# Designing a nanobody against the CitA PAS domain

The target was the cytoplasmic PAS domain of CitA from Geobacillus thermodenitrificans: GSPEEIGLLYQEKQAILEAIREGIVAINQEGTITMVNQTALKLLGYDNERNVLGTPILQLIPHSRLPEVIRTGQAEYDDEMVLGGETVIADRIPIKNKQGRVIGAVSTFRNK

The starting nanobody, numbered sequentially along its chain: EVQLQASGGGLVQPGGSLRLSCAASGIAISSATMSWYRQAPGKQREVVATIHPKGATFYQDSVEGRFTISRDMAKNTVYLQMNSLKPEDTAVYFCNALIFRGGPVNYWGQGTQVTVSS

A model of the two together, with the target as the first chain:
Amino acid sequence: GSPEEIGLLYQEKQAILEAIREGIVAINQEGTITMVNQTALKLLGYDNERNVLGTPILQLIPHSRLPEVIRTGQAEYDDEMVLGGETVIADRIPIKNKQGRVIGAVSTFRNK
Amino acid sequence: EVQLQASGGGLVQPGGSLRLSCAASGIAISSATMSWYRQAPGKQREVVATIHPKGATFYQDSVEGRFTISRDMAKNTVYLQMNSLKPEDTAVYFCNALIFRGGPVNYWGQGTQVTVSS
Repeated sequence: GSPEEIGLLYQEKQAILEAIREGIVAINQEGTITMVNQTALKLLGYDNERNVLGTPILQLIPHSRLPEVIRTGQAEYDDEMVLGGETVIADRIPIKNKQGRVIGAVSTFRNK
Repeated sequence: EVQLQASGGGLVQPGGSLRLSCAASGIAISSATMSWYRQAPGKQREVVATIHPKGATFYQDSVEGRFTISRDMAKNTVYLQMNSLKPEDTAVYFCNALIFRGGPVNYWGQGTQVTVSS
């Protein structure tokens, strides 16, 4: 794809992420945040304009289970947890490459 | 210049209590994510408790129900109240402030030793 096509795909990805009402946070193998939408930012207690990319997940959420999902490669669903003073339901899914190796993990957070 | 001054460590018997303080200057703690970390001998530094800018608190499972992180905005100071202390809580405790300026920026205080021994 051309640089213009890549830019449009990025814009579409960001728009989809912001249209999703659930909070979304993703990390890489090092436990560092690579993706977050505005819903998740609000749950974490940050202004909509703040950028948490590059922050270790455990610094923001010390009880996060995303590093465990990376370690085990096992998804977790329908887990009740407290985040940002609210009770949310979390799903946690490993991100795997074509060879089946875990390269990250993603959480979604929804209201009860 | 941002400075974090941690204090309040000491030697205490199992079941005892201590309160750690982290006085901040150069930043407003109300705009930062404030955390207490600890590092036991031979182990990696770990987050024990975090308080986010809007006041929500999060704890490592091993301390939930025993430790409480809190803030005094007038004194620009963060506290860690540690109750029901156990030998495994023995560590050097560090205060951390996280702010975002085009990305995450961390400031660290000096450690304060907590020793829980019978």

All structures and binding effects here were predicted from computer models, not measured.

## Trial 1: Pro53Ser/Phe58Trp

The starting nanobody served as the first parent sequence. In its CDR2, Pro53 grazed target Tyr46, while Phe58 lay against target Pro62, His63, Leu83 and Gly84. In this binder, Pro53Ser/Phe58Trp was predicted to reduce binding sharply. No reliable bound arrangement emerged. A looser loop or an oversized ring could have been responsible.

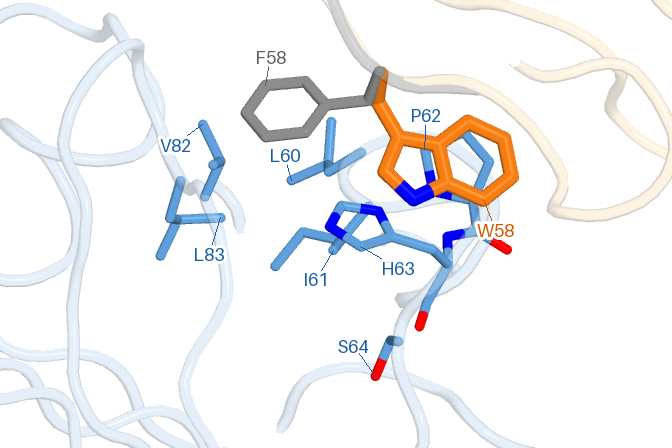
Phe58Trp overlaid on the parent pose near target Pro62, His63 and Leu83, with the old side chain gray, the new one orange and target residues blue. These views use one predicted model apiece and draw its polar contacts as dashes; only those that persist from model to model count as bonds in the text.

## Trial 2: Ser31Arg/Phe58Trp

The same Phe58 swap was paired with one at CDR1 Ser31, which had no steady target contact. The binder bearing Ser31Arg/Phe58Trp was predicted to engage the target far less tightly than the parent sequence. Its placement was again uncertain. Suspicion fell on the shared tryptophan, although neither trial isolated it.

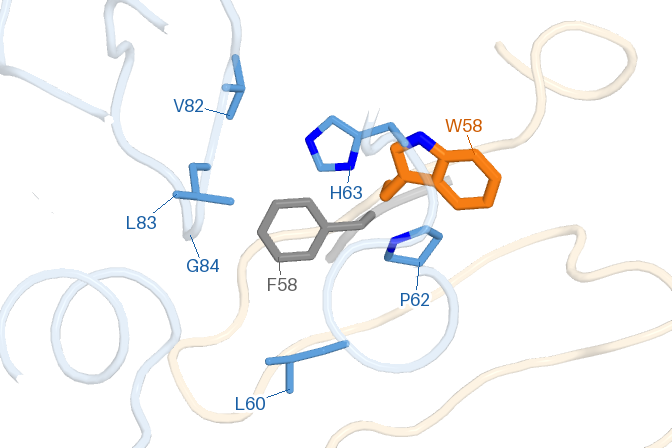
Phe58Trp near target Pro62, His63, Leu83 and Gly84.

## Trial 3: Pro53Met

Binder Pro53, at the edge of target Tyr46, was changed alone. Next to the parent sequence, the Pro53Met variant was predicted to bind far worse. It found no convincing position. So light a contact hardly explained this; proline's rigid ring may have held CDR2 in shape.

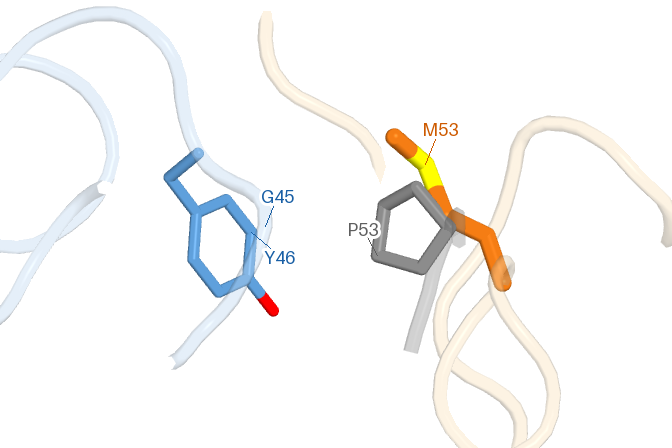
Pro53Met beside target Gly45 and Tyr46.

## Trial 4: Thr33Leu

Thr33 in CDR1 hydrogen-bonded to target Tyr46. The Thr33Leu variant's affinity was estimated to be higher than that of the parent sequence. Leucine gave up that bond and settled against target Gln59 and Leu60, while binder Leu98 gained contact with target Thr55. The added nonpolar contact probably outweighed the lost bond. This variant became the parent sequence.

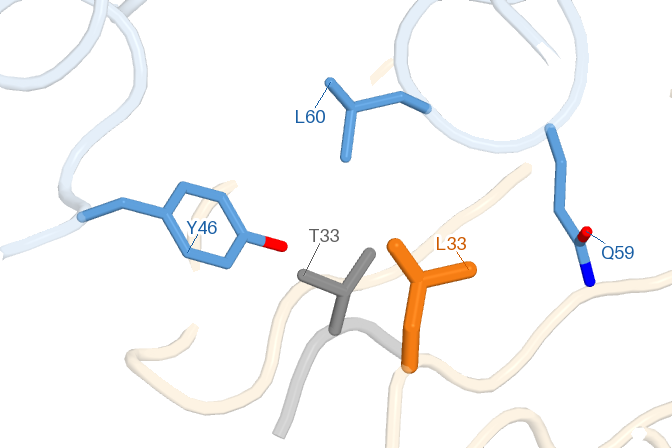
Thr33Leu among target Tyr46, Gln59 and Leu60.

## Trial 5: Phe100Leu

In the new parent sequence, CDR3 Phe100 rested against target Asn51. With Phe100Leu, the modelled complex seemed much more loosely bound. Its geometry could not be established. A broad, flat ring may have covered this polar target loop in a way that branched leucine could not.

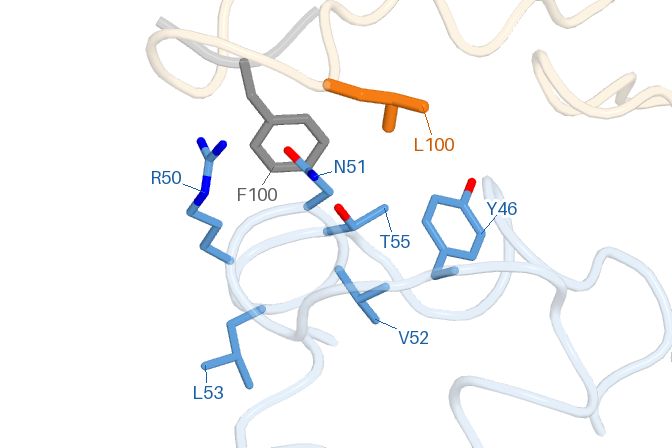
Phe100Leu overlaid on the parent pose near target Tyr46, Arg50 and Asn51.

## Trial 6: Ile29Val/Phe58Tyr

CDR1 Ile29 had no lasting target contact, and Phe58 now touched target Pro62, Leu83 and Gly84. In this binder, Ile29Val/Phe58Tyr was predicted to boost binding. Val29 also stayed clear of the target. Tyr58 lay against Pro62, His63 and Leu83 and hydrogen-bonded to the Gly84 backbone. That bond offered a plausible reason, though the swaps came together. Both were carried into the parent sequence.

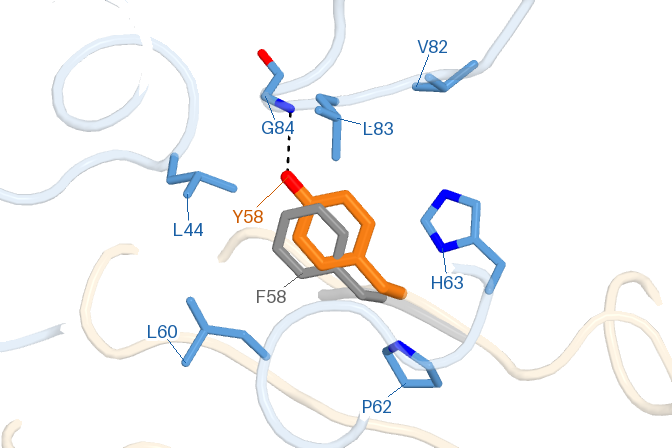
Phe58Tyr near target Pro62, His63, Leu83 and Gly84.

## Trial 7: Tyr58Ile

This swap replaced the binder tyrosine that met target Pro62, His63 and Leu83 and bonded to Gly84. The binder bearing Tyr58Ile was expected to engage the target far less tightly than the parent sequence. No dependable complex was obtained. Isoleucine lacks both the hydroxyl and the aromatic face, which probably suited the target's proline ring.

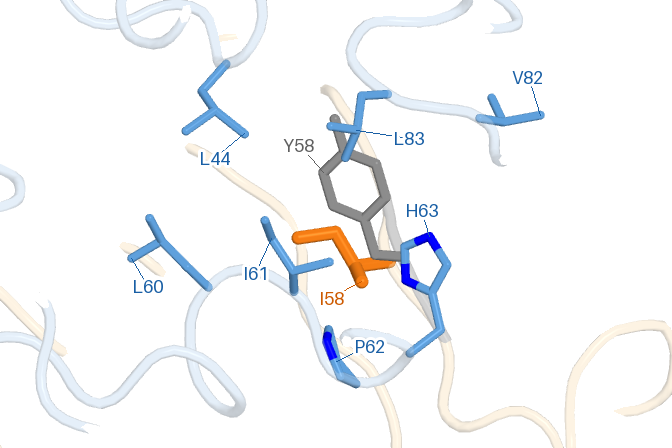
Tyr58Ile overlaid on the parent pose near target Pro62, His63 and Leu83.

## Trial 8: His52Lys/Leu98His

CDR2 His52 nestled against target Tyr46 and Leu60, hydrogen-bonding to the former and to the latter's backbone. CDR3 Leu98 touched target Thr55 and Gln59. Next to the parent sequence, the His52Lys/Leu98His variant was predicted to bind far worse. Its orientation remained unresolved. Either a flexible charge at 52 or a polar ring at 98 might have disrupted the fit.

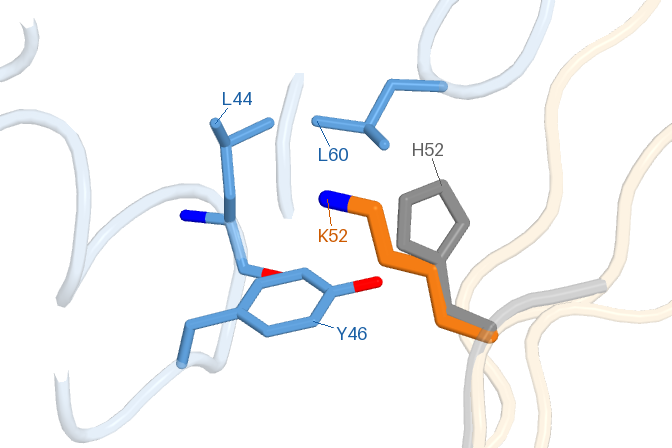
His52Lys overlaid on the parent pose near target Leu44, Tyr46 and Leu60.

## Trial 9: Leu33Lys

Binder Leu33 sat against target Gln59 and Leu60. The Leu33Lys variant's affinity was estimated to be far lower than that of the parent sequence. The model could not place it reliably. Burying a charge beside Leu60 was probably costly, because charged groups lose favorable contact with water on entering an interface.

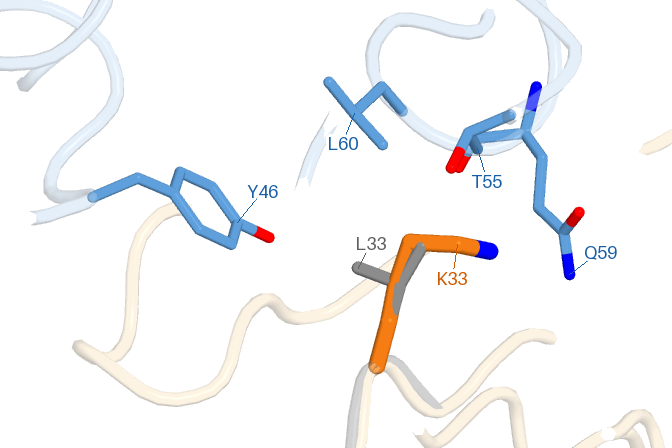
Leu33Lys overlaid on the parent pose near target Tyr46, Gln59 and Leu60.

## Trial 10: Tyr59Phe/Leu98Tyr

The binder's CDR2 Tyr59 only brushed target Pro62 and His63, whereas Leu98 leaned on target Thr55 and Gln59. With Tyr59Phe/Leu98Tyr, the modelled complex seemed much more loosely bound. No clear binding mode appeared. Crowding by a ring at 98 was plausible, but this pair alone could not show it.

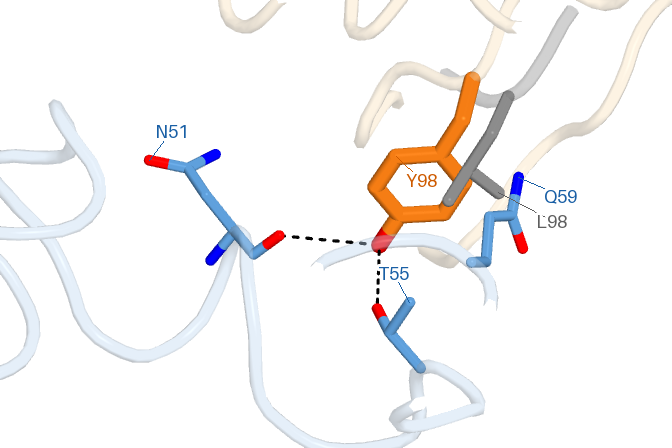
Leu98Tyr near target Asn51, Thr55 and Gln59.

## Trial 11: Lys54Thr/Leu98Tyr

Here the Leu98 swap, beside target Thr55 and Gln59, accompanied one at CDR2 Lys54, which formed a salt bridge with target Asp47. In this binder, Lys54Thr/Leu98Tyr was predicted to reduce binding severely. Its position was again undetermined. Every ring tried at 98 had accompanied a large loss, though always alongside another swap.

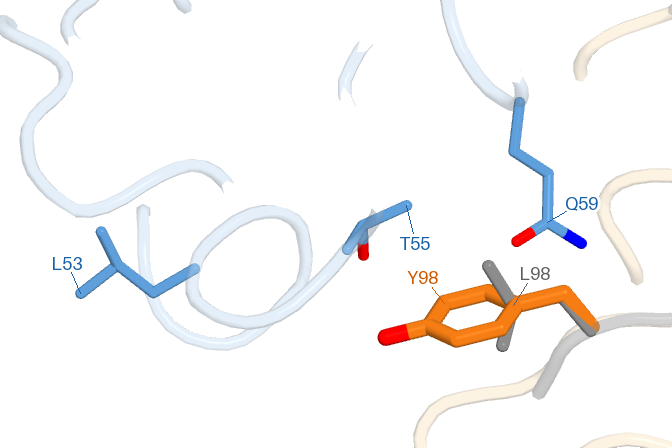
Leu98Tyr overlaid on the parent pose near target Leu53, Thr55 and Gln59.

## Trial 12: His52Trp/Tyr59Ala

Binder His52 bonded to target Tyr46 and Leu60, and binder Tyr59 skimmed target Pro62 and His63. The binder bearing His52Trp/Tyr59Ala was predicted to engage the target far less tightly than the parent sequence.

Trp52 kept the Leu60 backbone bond but traded Tyr46 for Pro62, and Ala59 made no steady contact. Binder Leu33, Tyr37 and Thr50 all lost their hold on target Gln59, despite new contacts with target Tyr46, Thr55 and Gly84. The bulky tryptophan may have shifted the binder, although alanine could have contributed.

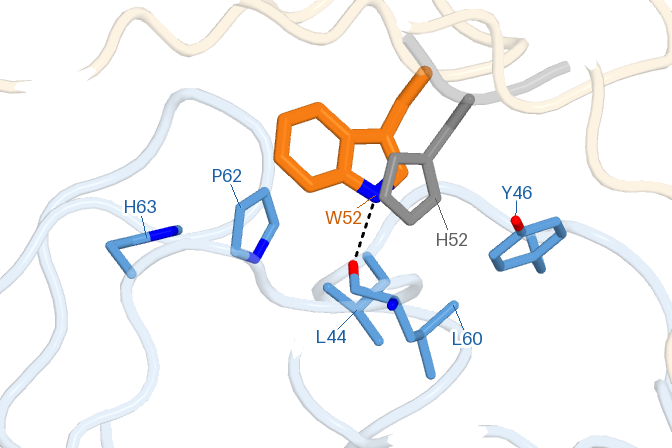
His52Trp near target Tyr46, Leu60 and Pro62.

## Trial 13: Lys54Thr

Binder Lys54, the partner of target Asp47, was now changed alone. Next to the parent sequence, the Lys54Thr variant was predicted to bind worse. Thr54 touched target Gly45 and binder Phe100 gained target Tyr46, but the salt bridge disappeared, as did Leu33's contact with target Gln59 and Leu98's with target Thr55. These losses probably acted together. The milder decline suggested that Leu98Tyr had added to the damage in trial 11.

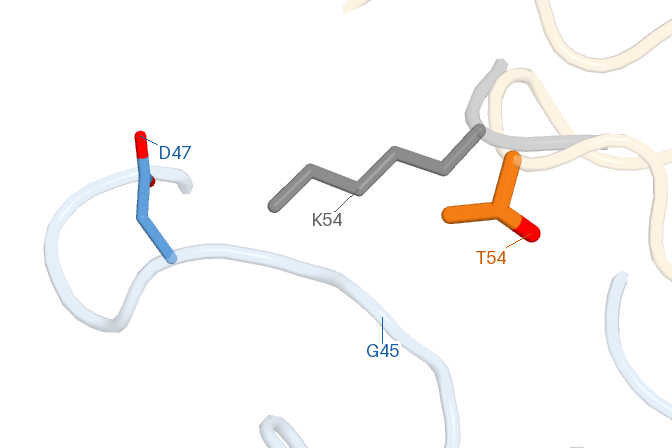
Lys54Thr beside target Gly45 and Asp47.

## Trial 14: Tyr59Asn/Pro104Phe

Binder Tyr59 lightly touched target Pro62 and His63, and CDR3 Pro104 lay against target Gly54. The Tyr59Asn/Pro104Phe variant's affinity was estimated to be far lower than that of the parent sequence. No trustworthy arrangement emerged. Phenylalanine may have crowded the target backbone or relaxed CDR3, but its effect was inseparable from asparagine's.

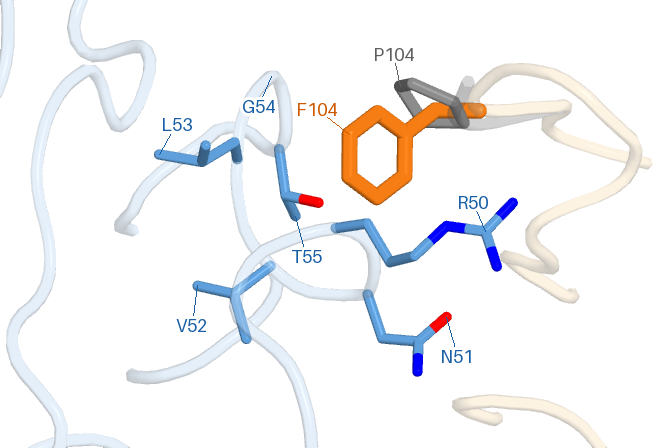
Pro104Phe overlaid on the parent pose near target Leu53, Gly54 and Thr55.

## Trial 15: Ser35Phe

CDR1 Ser35 made only marginal contact with target Gln59. With Ser35Phe, the modelled complex seemed much more loosely bound. The nanobody had no well-defined placement. A large ring probably intruded where binder Tyr37, Thr50, Asn96 and Asn106 hydrogen-bonded to Gln59.

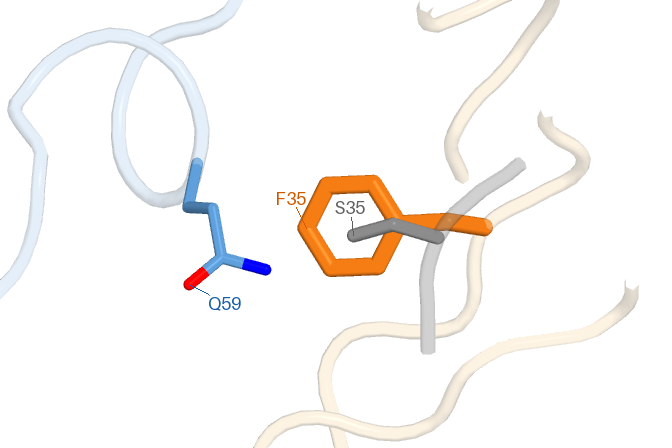
Ser35Phe beside target Gln59.

## Trial 16: Tyr58Leu

Binder Tyr58 still spanned target Pro62, His63 and Leu83 and bonded to Gly84. In this binder, Tyr58Leu was predicted to reduce binding greatly. The docking geometry was uncertain. Together with the isoleucine result, this suggested that hydrophobicity alone could not replace a flat ring.

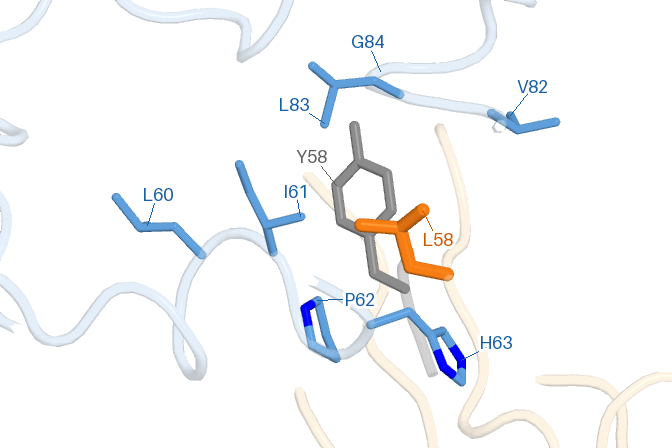
Tyr58Leu near target Pro62, His63, Leu83 and Gly84.

## Trial 17: Leu33Val/Ser35Gln

Binder Leu33 pressed against target Gln59 and Leu60, while Ser35 just reached Gln59. The binder bearing Leu33Val/Ser35Gln was expected to engage the target far less tightly than the parent sequence.

Val33 only grazed target Tyr46, Gln59 and Leu60. Gln35 bonded to Gln59's side chain and backbone, and contacts appeared with target Tyr46, Thr55 and Gly84. However, binder Thr50 lost its bond to Gln59, His52 its bond to Tyr46, and Val47 its contact with Pro62. The new bonds apparently could not offset this rearrangement, which either swap might have caused.

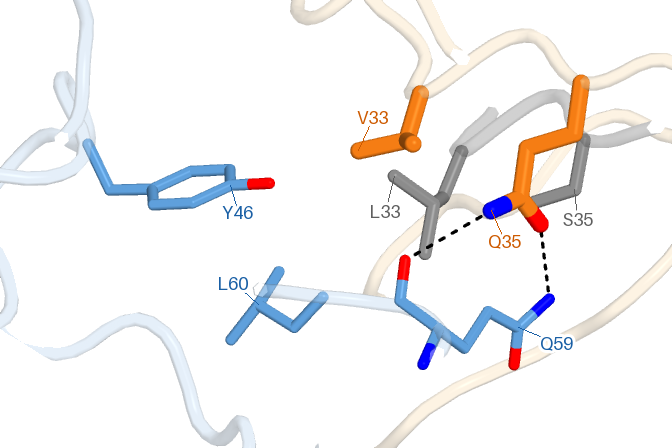
Leu33Val/Ser35Gln near target Tyr46, Gln59 and Leu60.

## Trial 18: Tyr59Phe

Binder Tyr59, on the fringe of target Pro62 and His63, was changed alone. Next to the parent sequence, the Tyr59Phe variant was predicted to bind about equally well, and it was not adopted. Phe59 made the same faint contacts, so the hydroxyl seemed dispensable, implicating Leu98Tyr in trial 10. Binder Lys54 also lost its salt bridge, suggesting that the bridge alone did not explain trial 13.

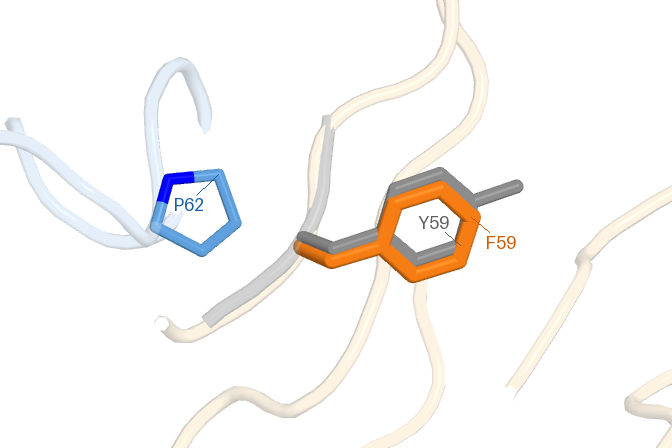
Tyr59Phe beside target Pro62.

## Trial 19: Tyr58Phe

This swap removed the hydroxyl from binder Tyr58, which touched target Pro62, His63 and Leu83 and bonded to the Gly84 backbone. The Tyr58Phe variant's affinity was estimated to be lower than that of the parent sequence. Phe58 touched all these residues but made no hydrogen bond. Because Val29 was retained, this isolated the hydroxyl's value and supported Phe58Tyr as a source of the gain in trial 6.

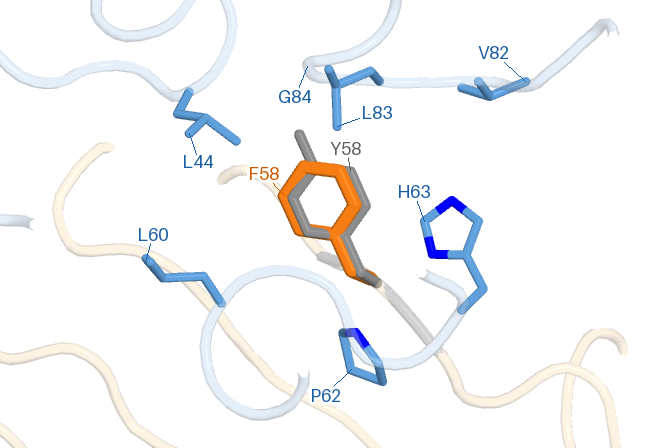
Tyr58Phe near target Pro62, His63, Leu83 and Gly84.

## The final design and what this target wants

The best design carried Ile29Val/Thr33Leu/Phe58Tyr. Its interface was modelled with confidence, and it was predicted to bind far better than the starting nanobody.

Its sequence was: EVQLQASGGGLVQPGGSLRLSCAASGIAVSSALMSWYRQAPGKQREVVATIHPKGATYYQDSVEGRFTISRDMAKNTVYLQMNSLKPEDTAVYFCNALIFRGGPVNYWGQGTQVTVSS

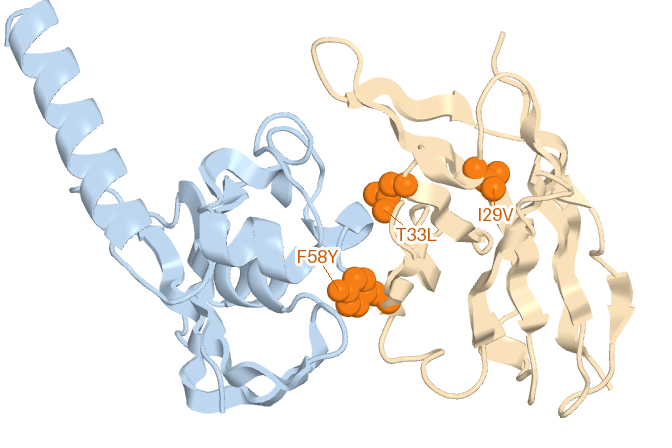
The final complex, with the target pale blue, the binder pale orange and the swapped side chains as orange spheres.

The predictions favored a binder built around target Gln59, with hydrogen bonds from Tyr37, Thr50, Asn96 and Asn106 and nonpolar contact from Leu33 and Leu98. Leucine, which also reached target Leu60, was the preferred residue tried at 33, and small serine was preferred at 35. Nearby, framework Val47 covered target Leu58 and Pro62.

At binder position 58, the predictions favored tyrosine, with its ring against target Pro62, His63 and Leu83 and its hydroxyl available to the Gly84 backbone. They also favored keeping Pro53 beside target Tyr46, Lys54 near target Asp47, and aromatic Phe100 against target Arg50 and Asn51. His52, bridging target Tyr46 and Leu60, and Pro104, against target Gly54, looked worth keeping, though neither was changed alone. Val29 had no demonstrated role.

The predictions argued against lysine at 33, bulk at 35, methionine at 53, and aliphatic replacements at 58 or 100. On evidence from paired swaps only, they also discouraged tryptophan at 52 or 58 and rings at 98. Above all, they favored adding contacts without disturbing the network around target Gln59.